Reading a Nanobody Interface with HPr

The starting design is a 123-residue nanobody set against a helical face, and the neighboring loops, of an HPr family phosphocarrier protein from unclassified Oscillospiraceae. Every structure and binding verdict here comes from computation, not experiment.

Target: MEMKIRLATVQDAAMFVTKMENIAGDADLKLGSRTVDAKSLIGVLQLGVGQETVLDIHSDQEGERMKDVLKAYIV

Starting design: QVQLQESGGGLVQPGGSLRLSCAASGDFFSVSFVGWYRQAPGHQRELVAVKDDGPFVIYTESVKGRFTISRDNARKMVYLQMNSLKPEDTAVYYCNAVTVVRRRRAYDVSDYWGQGTQVTVSS

Predicted complex (target, then binder):
């Protein structure tokens, strides 16, 4: 499942990663051709704080569950 | 607790330079990331630069090669050296400090901001 998100600050990125660590399965954060593990704080920071990115949660069940959890970041 | 106070803003001509300073008080050694953000009228606050206490550093694309963030832990200072200034750099600049503590299944995050310092680049 894919959704567009924006993490405006380092605090947003750290809170996002905390939420991602609580899902079953894999999740990726994408910007153009770049992909990082959404469960890696350093990876998420390197990708682009302040940029509109695509979150890909590999489990659709987890993705659906996370829509409310991630609502503050969804664009 | 960390308190932050910026200084060094002002009016500068295009192509000029400024050095922003951010003085910290309190528990600066626990701060994981330091950063500078800026906000122009009618715009959202945007990341300018972020640095950890090691080799990690990022800059927003528009300032790469012109701005340098640095951190002096002994003096509890964060700096932003701004060279080759452009009118587009005009904004209020905010110092930011973030403490990130790894817990069992989470990060405990504390976020601290200064009050801002105005930078105006005008011909």
């Amino acid at each position: 499942m894919e959704m567009k998100i924006r993490l405006a600050t380092v605090q947003d990125a750290a809170m996002f990663v905390t939420k991602m660590e609580n899902i079953a399965g894999d999740a990726d954060l994408k910007l153009g051709s770049r992909t990082v593990d959404a469960k890696s704080l350093i990876g998420v920071l390197q990708l682009g704080v302040g940029q509109e990115t695509v979150l890909d949660i590999h489990s659709d069940q987890e993705g659906e569950r996370m829509k409310d959890v991630l609502k503050a970041y969804i664009v | 607790q960390v308190q932050l106070q910026e200084s060094g803003g002002g009016l500068v001509q295009p192509g000029g330079s400024l050095r922003l300073s951010c003085a910290a008080s309190g528990d600066f050694f626990s701060v994981s990331f330091v950063g500078w953000y800026r906000q122009a009228p009618g715009h959202q606050r945007e990341l300018v630069a972020v640095k950890d206490d090691g080799p990690f550093v990022i800059y927003t694309e528009s300032v790469k090669g012109r701005f340098t963030i640095s951190r002096d832990n002994a003096r509890k200072m964060v700096y932003l050296q701004m060279n080759s200034l452009k009118p587009e750099d005009t904004a209020v600049y905010y110092c930011n400090a973030v403490t990130v503590v790894r817990r069992r299944r989470a990060y405990d995050v504390s976020d601290y901001w200064g009050q801002g310092t105005q930078v105006t680049v005008s011909s």

Residues are numbered sequentially along each chain, not by an antibody scheme. The binder's F33, V50 and V98 gather around target V10, while F33 and F56 cover target I42 and L45. In CDR3, R102 forms a salt bridge with target E21, and Y107, V109 and D111 lie along the helix from target Q11 to T18. From the framework, Y37 and W113 meet target T9, Q44 hydrogen-bonds to target R6, and L47 touches target V49.

Each mutation changes the binder and is judged against the reference, the best design so far, which is initially the starting design.

1. What does I58E do in CDR2, where isoleucine only grazes target L45 and Q46? Result: the mutant ranks about level, so the reference stays. Glutamate rests against Q46, and this peripheral position appears to have room for a charge.

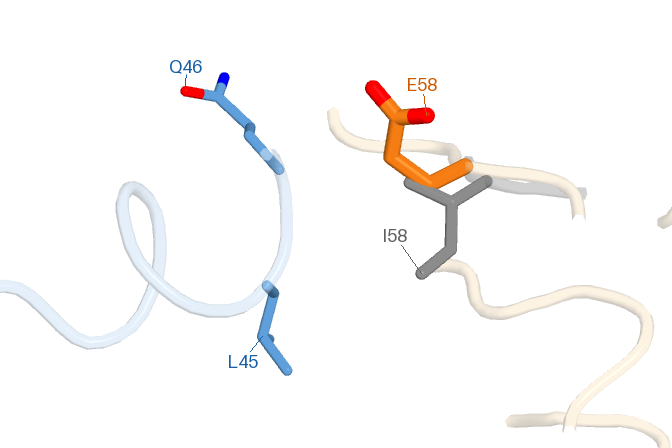
I58E beside target L45 and Q46, with the old side chain gray, the new one orange and target residues blue. In every panel, a dashed line is a polar contact in that particular model; some don't hold up in repeat predictions, and the text doesn't count them.

2. How does V98R fare, replacing a CDR3 valine that sits against target V10? Result: the mutant is far less likely to bind, by the model, and is dropped. No reliable bound arrangement emerges. A long, charged side chain probably cannot fit this nonpolar spot.

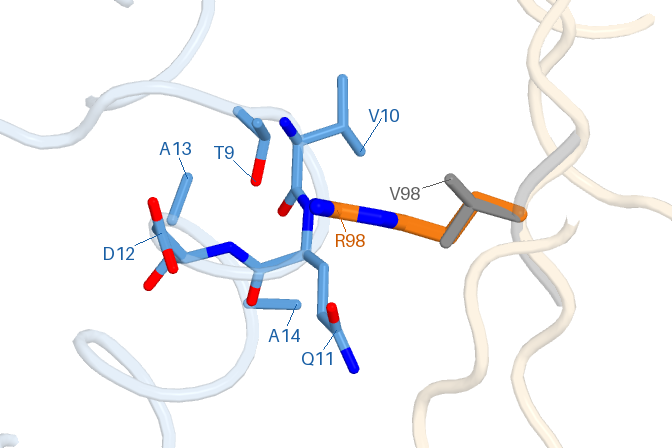
V98R laid onto the earlier design's pose, with target residues T9 through A14.

3. What follows from V109S, at a CDR3 valine touching target Q11, A14 and M15? Result: the mutation is predicted to be harmless, but is not kept. The side-chain packing goes, and the residue's backbone hydrogen-bonds to Q11, which may compensate.

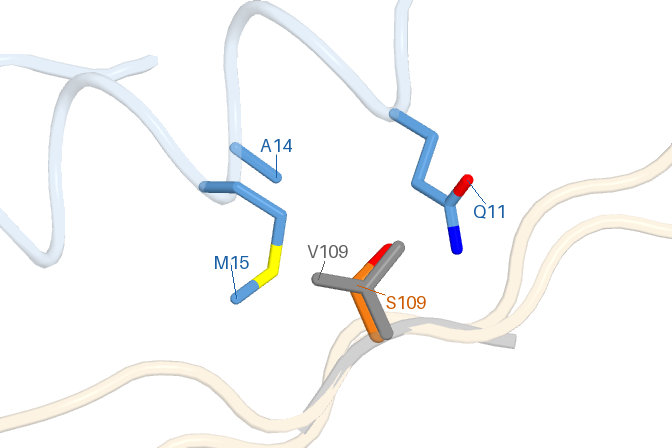
V109S with target Q11, A14 and M15.

4. What about Y107H in CDR3, where tyrosine leans on target V17 and hydrogen-bonds through its backbone to T18? Result: the mutant ranks worse and is set aside. Histidine touches T18 and hydrogen-bonds to T18 and E21, but leaves V17. The polar contacts apparently do not repay the loss of the larger ring's packing.

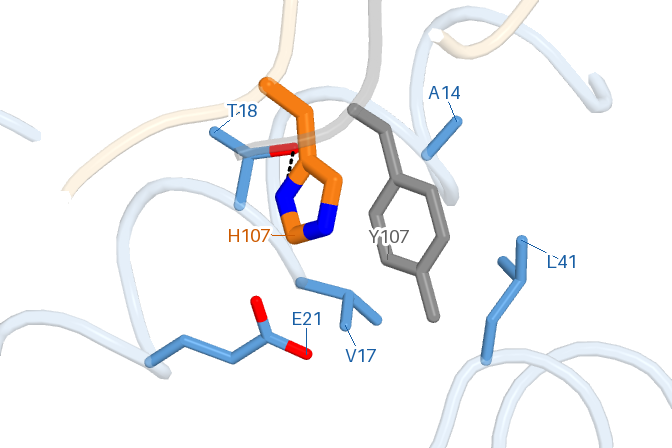
Y107H among target A14, V17, T18, E21 and L41.

5. What is the effect of F29S, at a CDR1 phenylalanine with no consistent target contact? Result: it is computed to be neutral, and the reference is unchanged. Serine makes no lasting contact either, so the position seems to lie outside the interface.

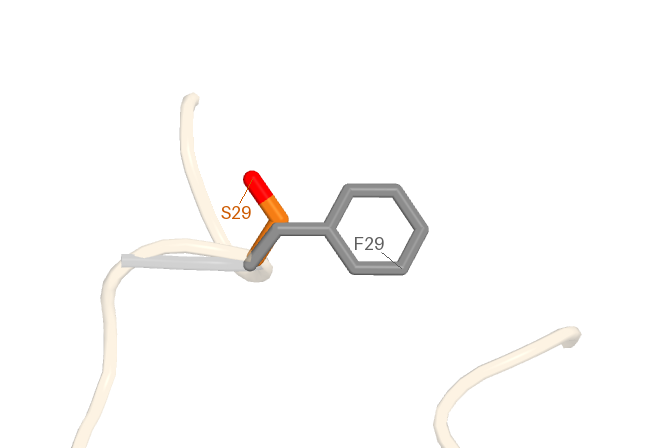
F29S, with no target residue near enough to draw.

6. How does V98Y compare, putting an aromatic ring where valine meets target V10? Result: it is computed to be strongly unfavorable and is discarded. The model cannot place this mutant with confidence. Tyrosine is uncharged, so bulk looks like a problem it shares with arginine.

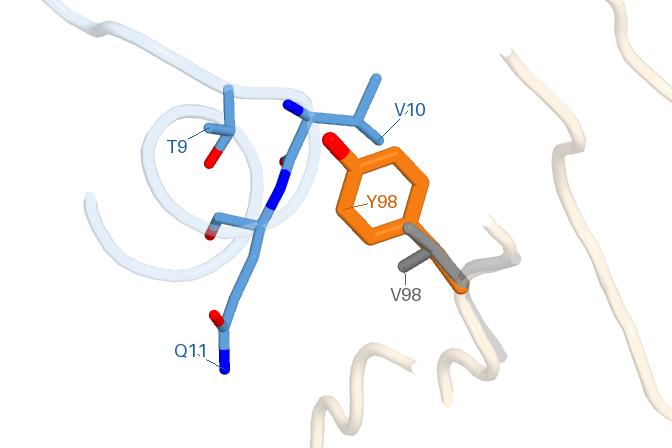
V98Y laid onto the earlier design's pose, with target T9, V10 and Q11.

7. And V98L, which offers target V10 an aliphatic side chain one carbon larger than valine? Result: the mutant ranks far worse, and valine stays. Leucine touches V10 and Q11, but the binder's V109 loses target A14. All three replacements are larger than valine, suggesting a tight space where extra volume disturbs the fit of CDR3.

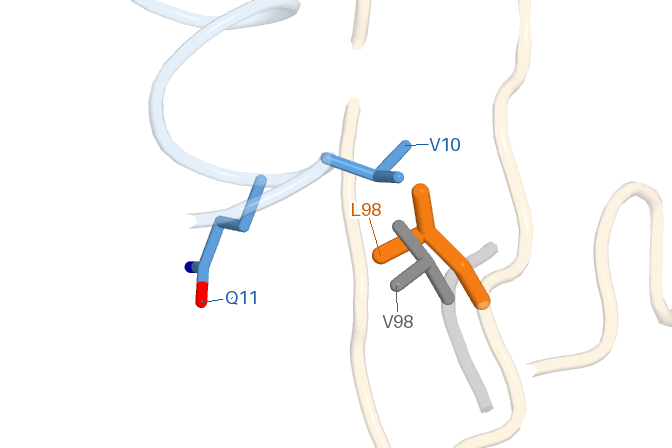
V98L against target V10 and Q11.

8. What happens with A106G, at a CDR3 alanine that brushes target T18 and E21? Result: the mutation is predicted to be helpful and enters the reference. The glycine backbone hydrogen-bonds to E21. Losing the methyl group probably lets the loop bend or approach in a way that alanine hinders.

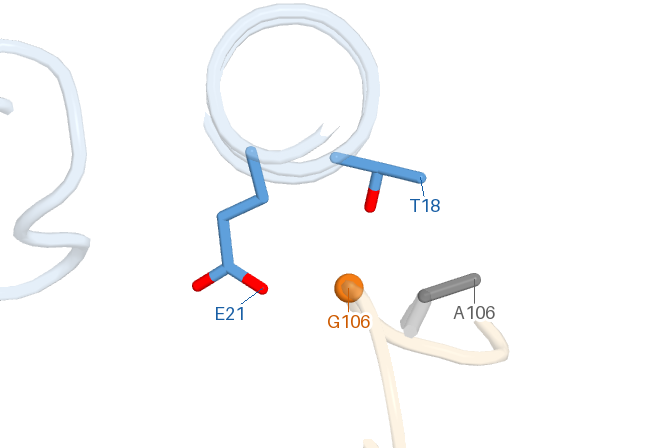
A106G near target T18 and E21.

9. What does F33K do in CDR1, where phenylalanine spans target V10, L41, I42 and L45? Result: by the model, binding becomes much less likely, and the mutant is rejected. No dependable complex is predicted. Lysine presumably covers this hydrophobic patch poorly and brings a charge that is costly to bury.

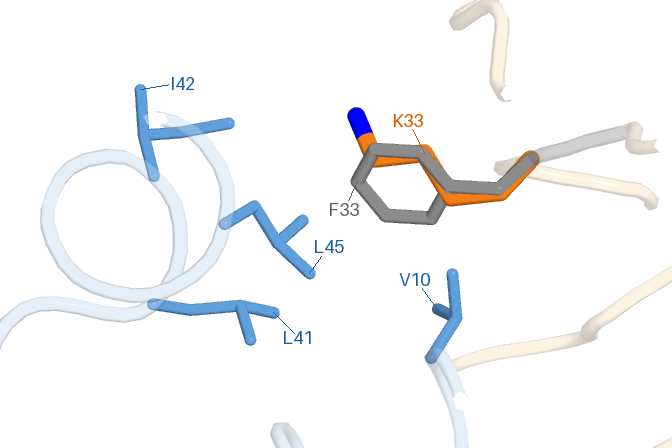
F33K laid onto the earlier design's pose, with target V10, L41, I42 and L45.

10. How does P55V play out, at a CDR2 proline that keeps no regular contact with the target? Result: the ranking hardly moves, and proline is retained. Valine also stays clear of the target, and the loop seems not to depend on proline's rigidity.

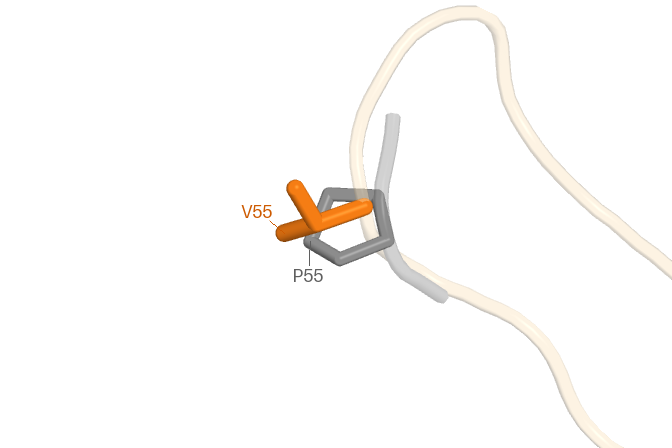
P55V, with no target residue within drawing range.

11. What comes of V50I, enlarging a CDR2 valine that rests on target V10? Result: it is predicted to be harmless, without displacing the reference. Isoleucine keeps V10 and also reaches target V49. There appears to be more room here than at binder position 98, though the added contact brings no clear gain.

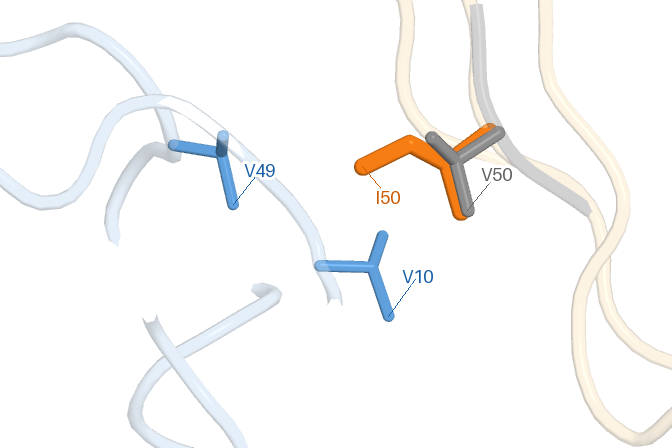
V50I with target V10 and V49.

12. How about V100L, at a CDR3 valine in only faint contact with target L41? Result: the mutant ranks better and becomes the reference, now carrying A106G+V100L. Leucine lightly touches A14 and L41, and elsewhere the binder's I58 settles against target L45. A subtle reseating may be responsible, since leucine's own contacts explain little.

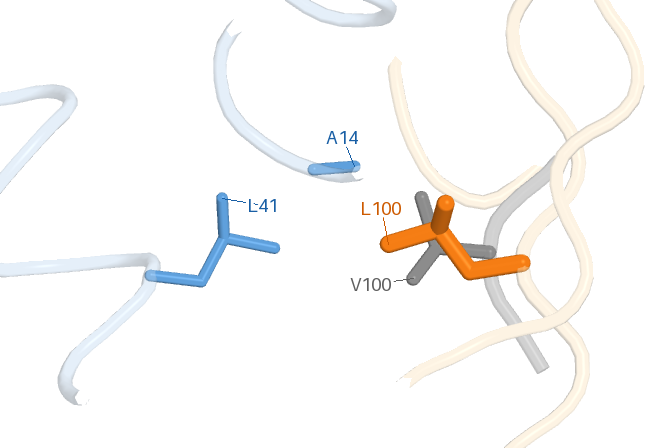
V100L near target A14 and L41.

13. What does R105H change, where a CDR3 arginine lies against target N22? Result: it is computed to be neutral and is not adopted. Histidine only skims T18, E21 and N22, so arginine's closer contact probably contributes little.

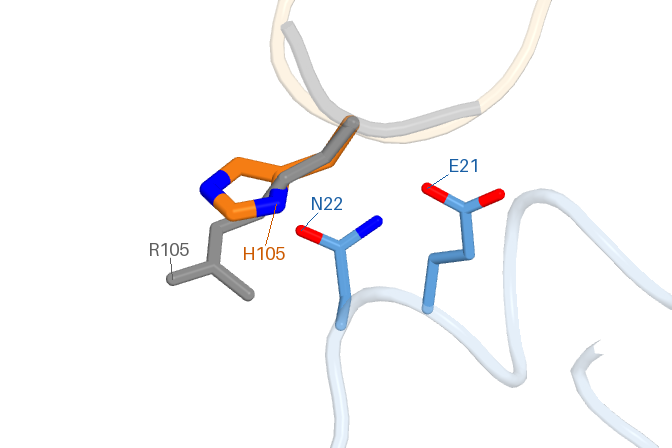
R105H beside target E21 and N22.

14. How does V109I fare, adding a carbon to the valine facing target Q11, A14 and M15? Result: the mutant ranks about the same, and the reference holds. Isoleucine meets the same residues. With serine also tolerated, this position seems forgiving of modest changes in size and polarity.

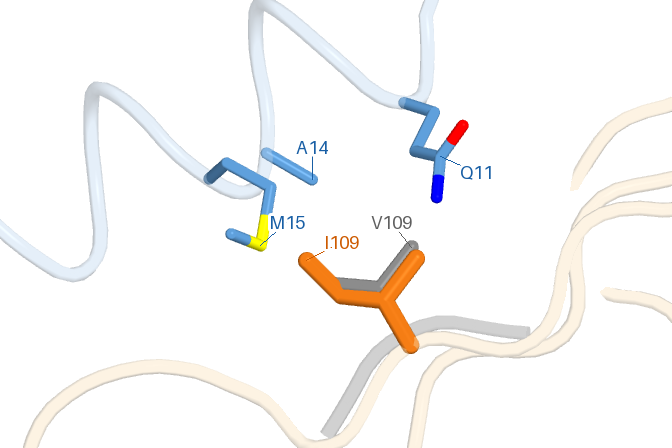
V109I against target Q11, A14 and M15.

15. With L100 in place, what does G106A do at the glycine whose backbone hydrogen-bonds to target E21? Result: the reversal is predicted to be very harmful, so glycine remains. The hydrogen bond disappears, alanine just grazes T18 and E21, and the binder's V109 loses target A14. Comparisons in both directions now suggest that glycine helps seat the loop.

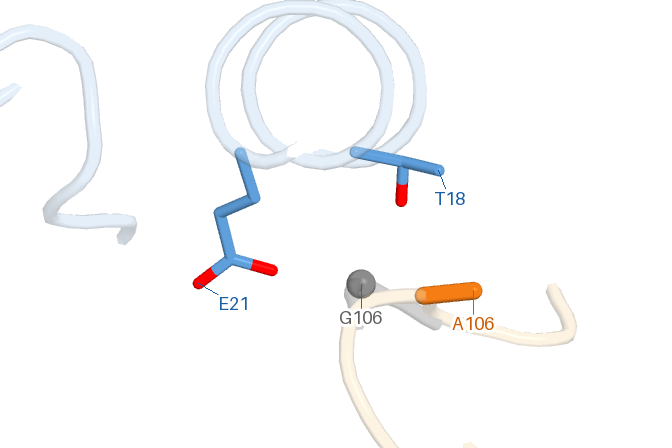
G106A near target T18 and E21.

16. What follows from D111A, at a CDR3 aspartate lying against target Q11? Result: the mutant is more likely to bind, by the model, and becomes the reference. Alanine keeps the Q11 contact, although the binder's F33 loses target I42. The contacts alone do not explain the gain, but alanine may avoid the cost of partly burying a charge that has no salt-bridge partner on the target.

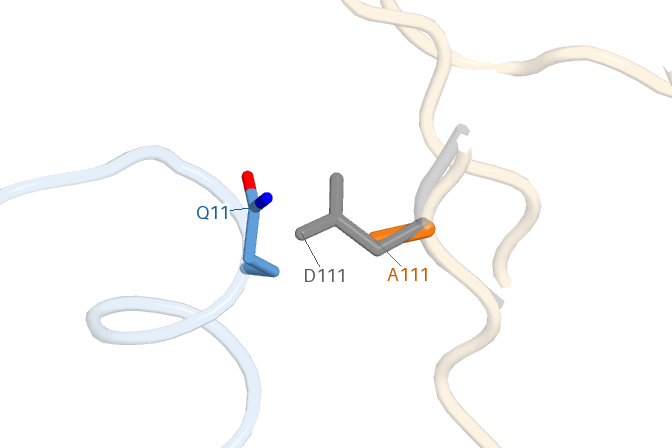
D111A beside target Q11.

The best design is V100L+A106G+D111A. It ranks far better than the start, and its interface is predicted with confidence.

Final design: QVQLQESGGGLVQPGGSLRLSCAASGDFFSVSFVGWYRQAPGHQRELVAVKDDGPFVIYTESVKGRFTISRDNARKMVYLQMNSLKPEDTAVYYCNAVTLVRRRRGYDVSAYWGQGTQVTVSS

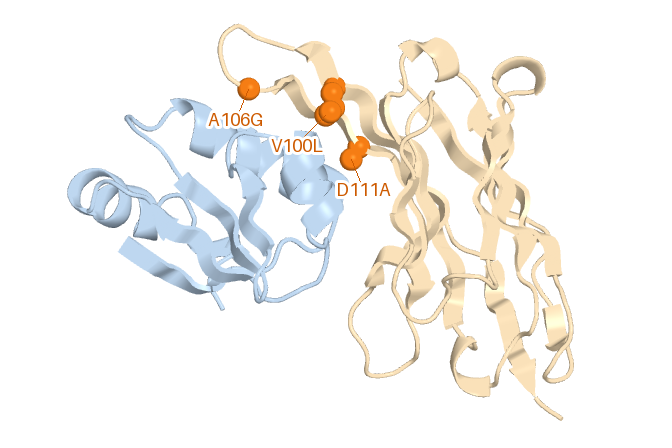
The whole final complex, with the target pale blue, the binder pale orange and the side chains that differ from the start as orange spheres.

So what does this target want from a binder? The predictions favor hydrophobic cover for target V10, L41 and L45, supplied by the binder's aromatic F33 with a compact valine at 98. The binder's F56 extends that cover over target I42, L45 and Q46. The framework contacts and the salt bridge from binder R102 to target E21 are present in the final design too, but neither they nor F56 are tested by mutation.

Along the target helix from Q11 to N22, the predictions favor a close-fitting CDR3. That means leucine at binder position 100, which ends up against target A14, and glycine at 106, with its backbone bonded to target E21. It also means tyrosine at 107, which ends up against target L41, and a small, uncharged alanine at 111 beside target Q11. Binder positions 29, 50, 55, 58, 105 and 109 tolerate the substitutions tried. The changes to avoid, by the model, are lysine at 33, larger side chains at 98, histidine at 107, and a return to alanine at 106.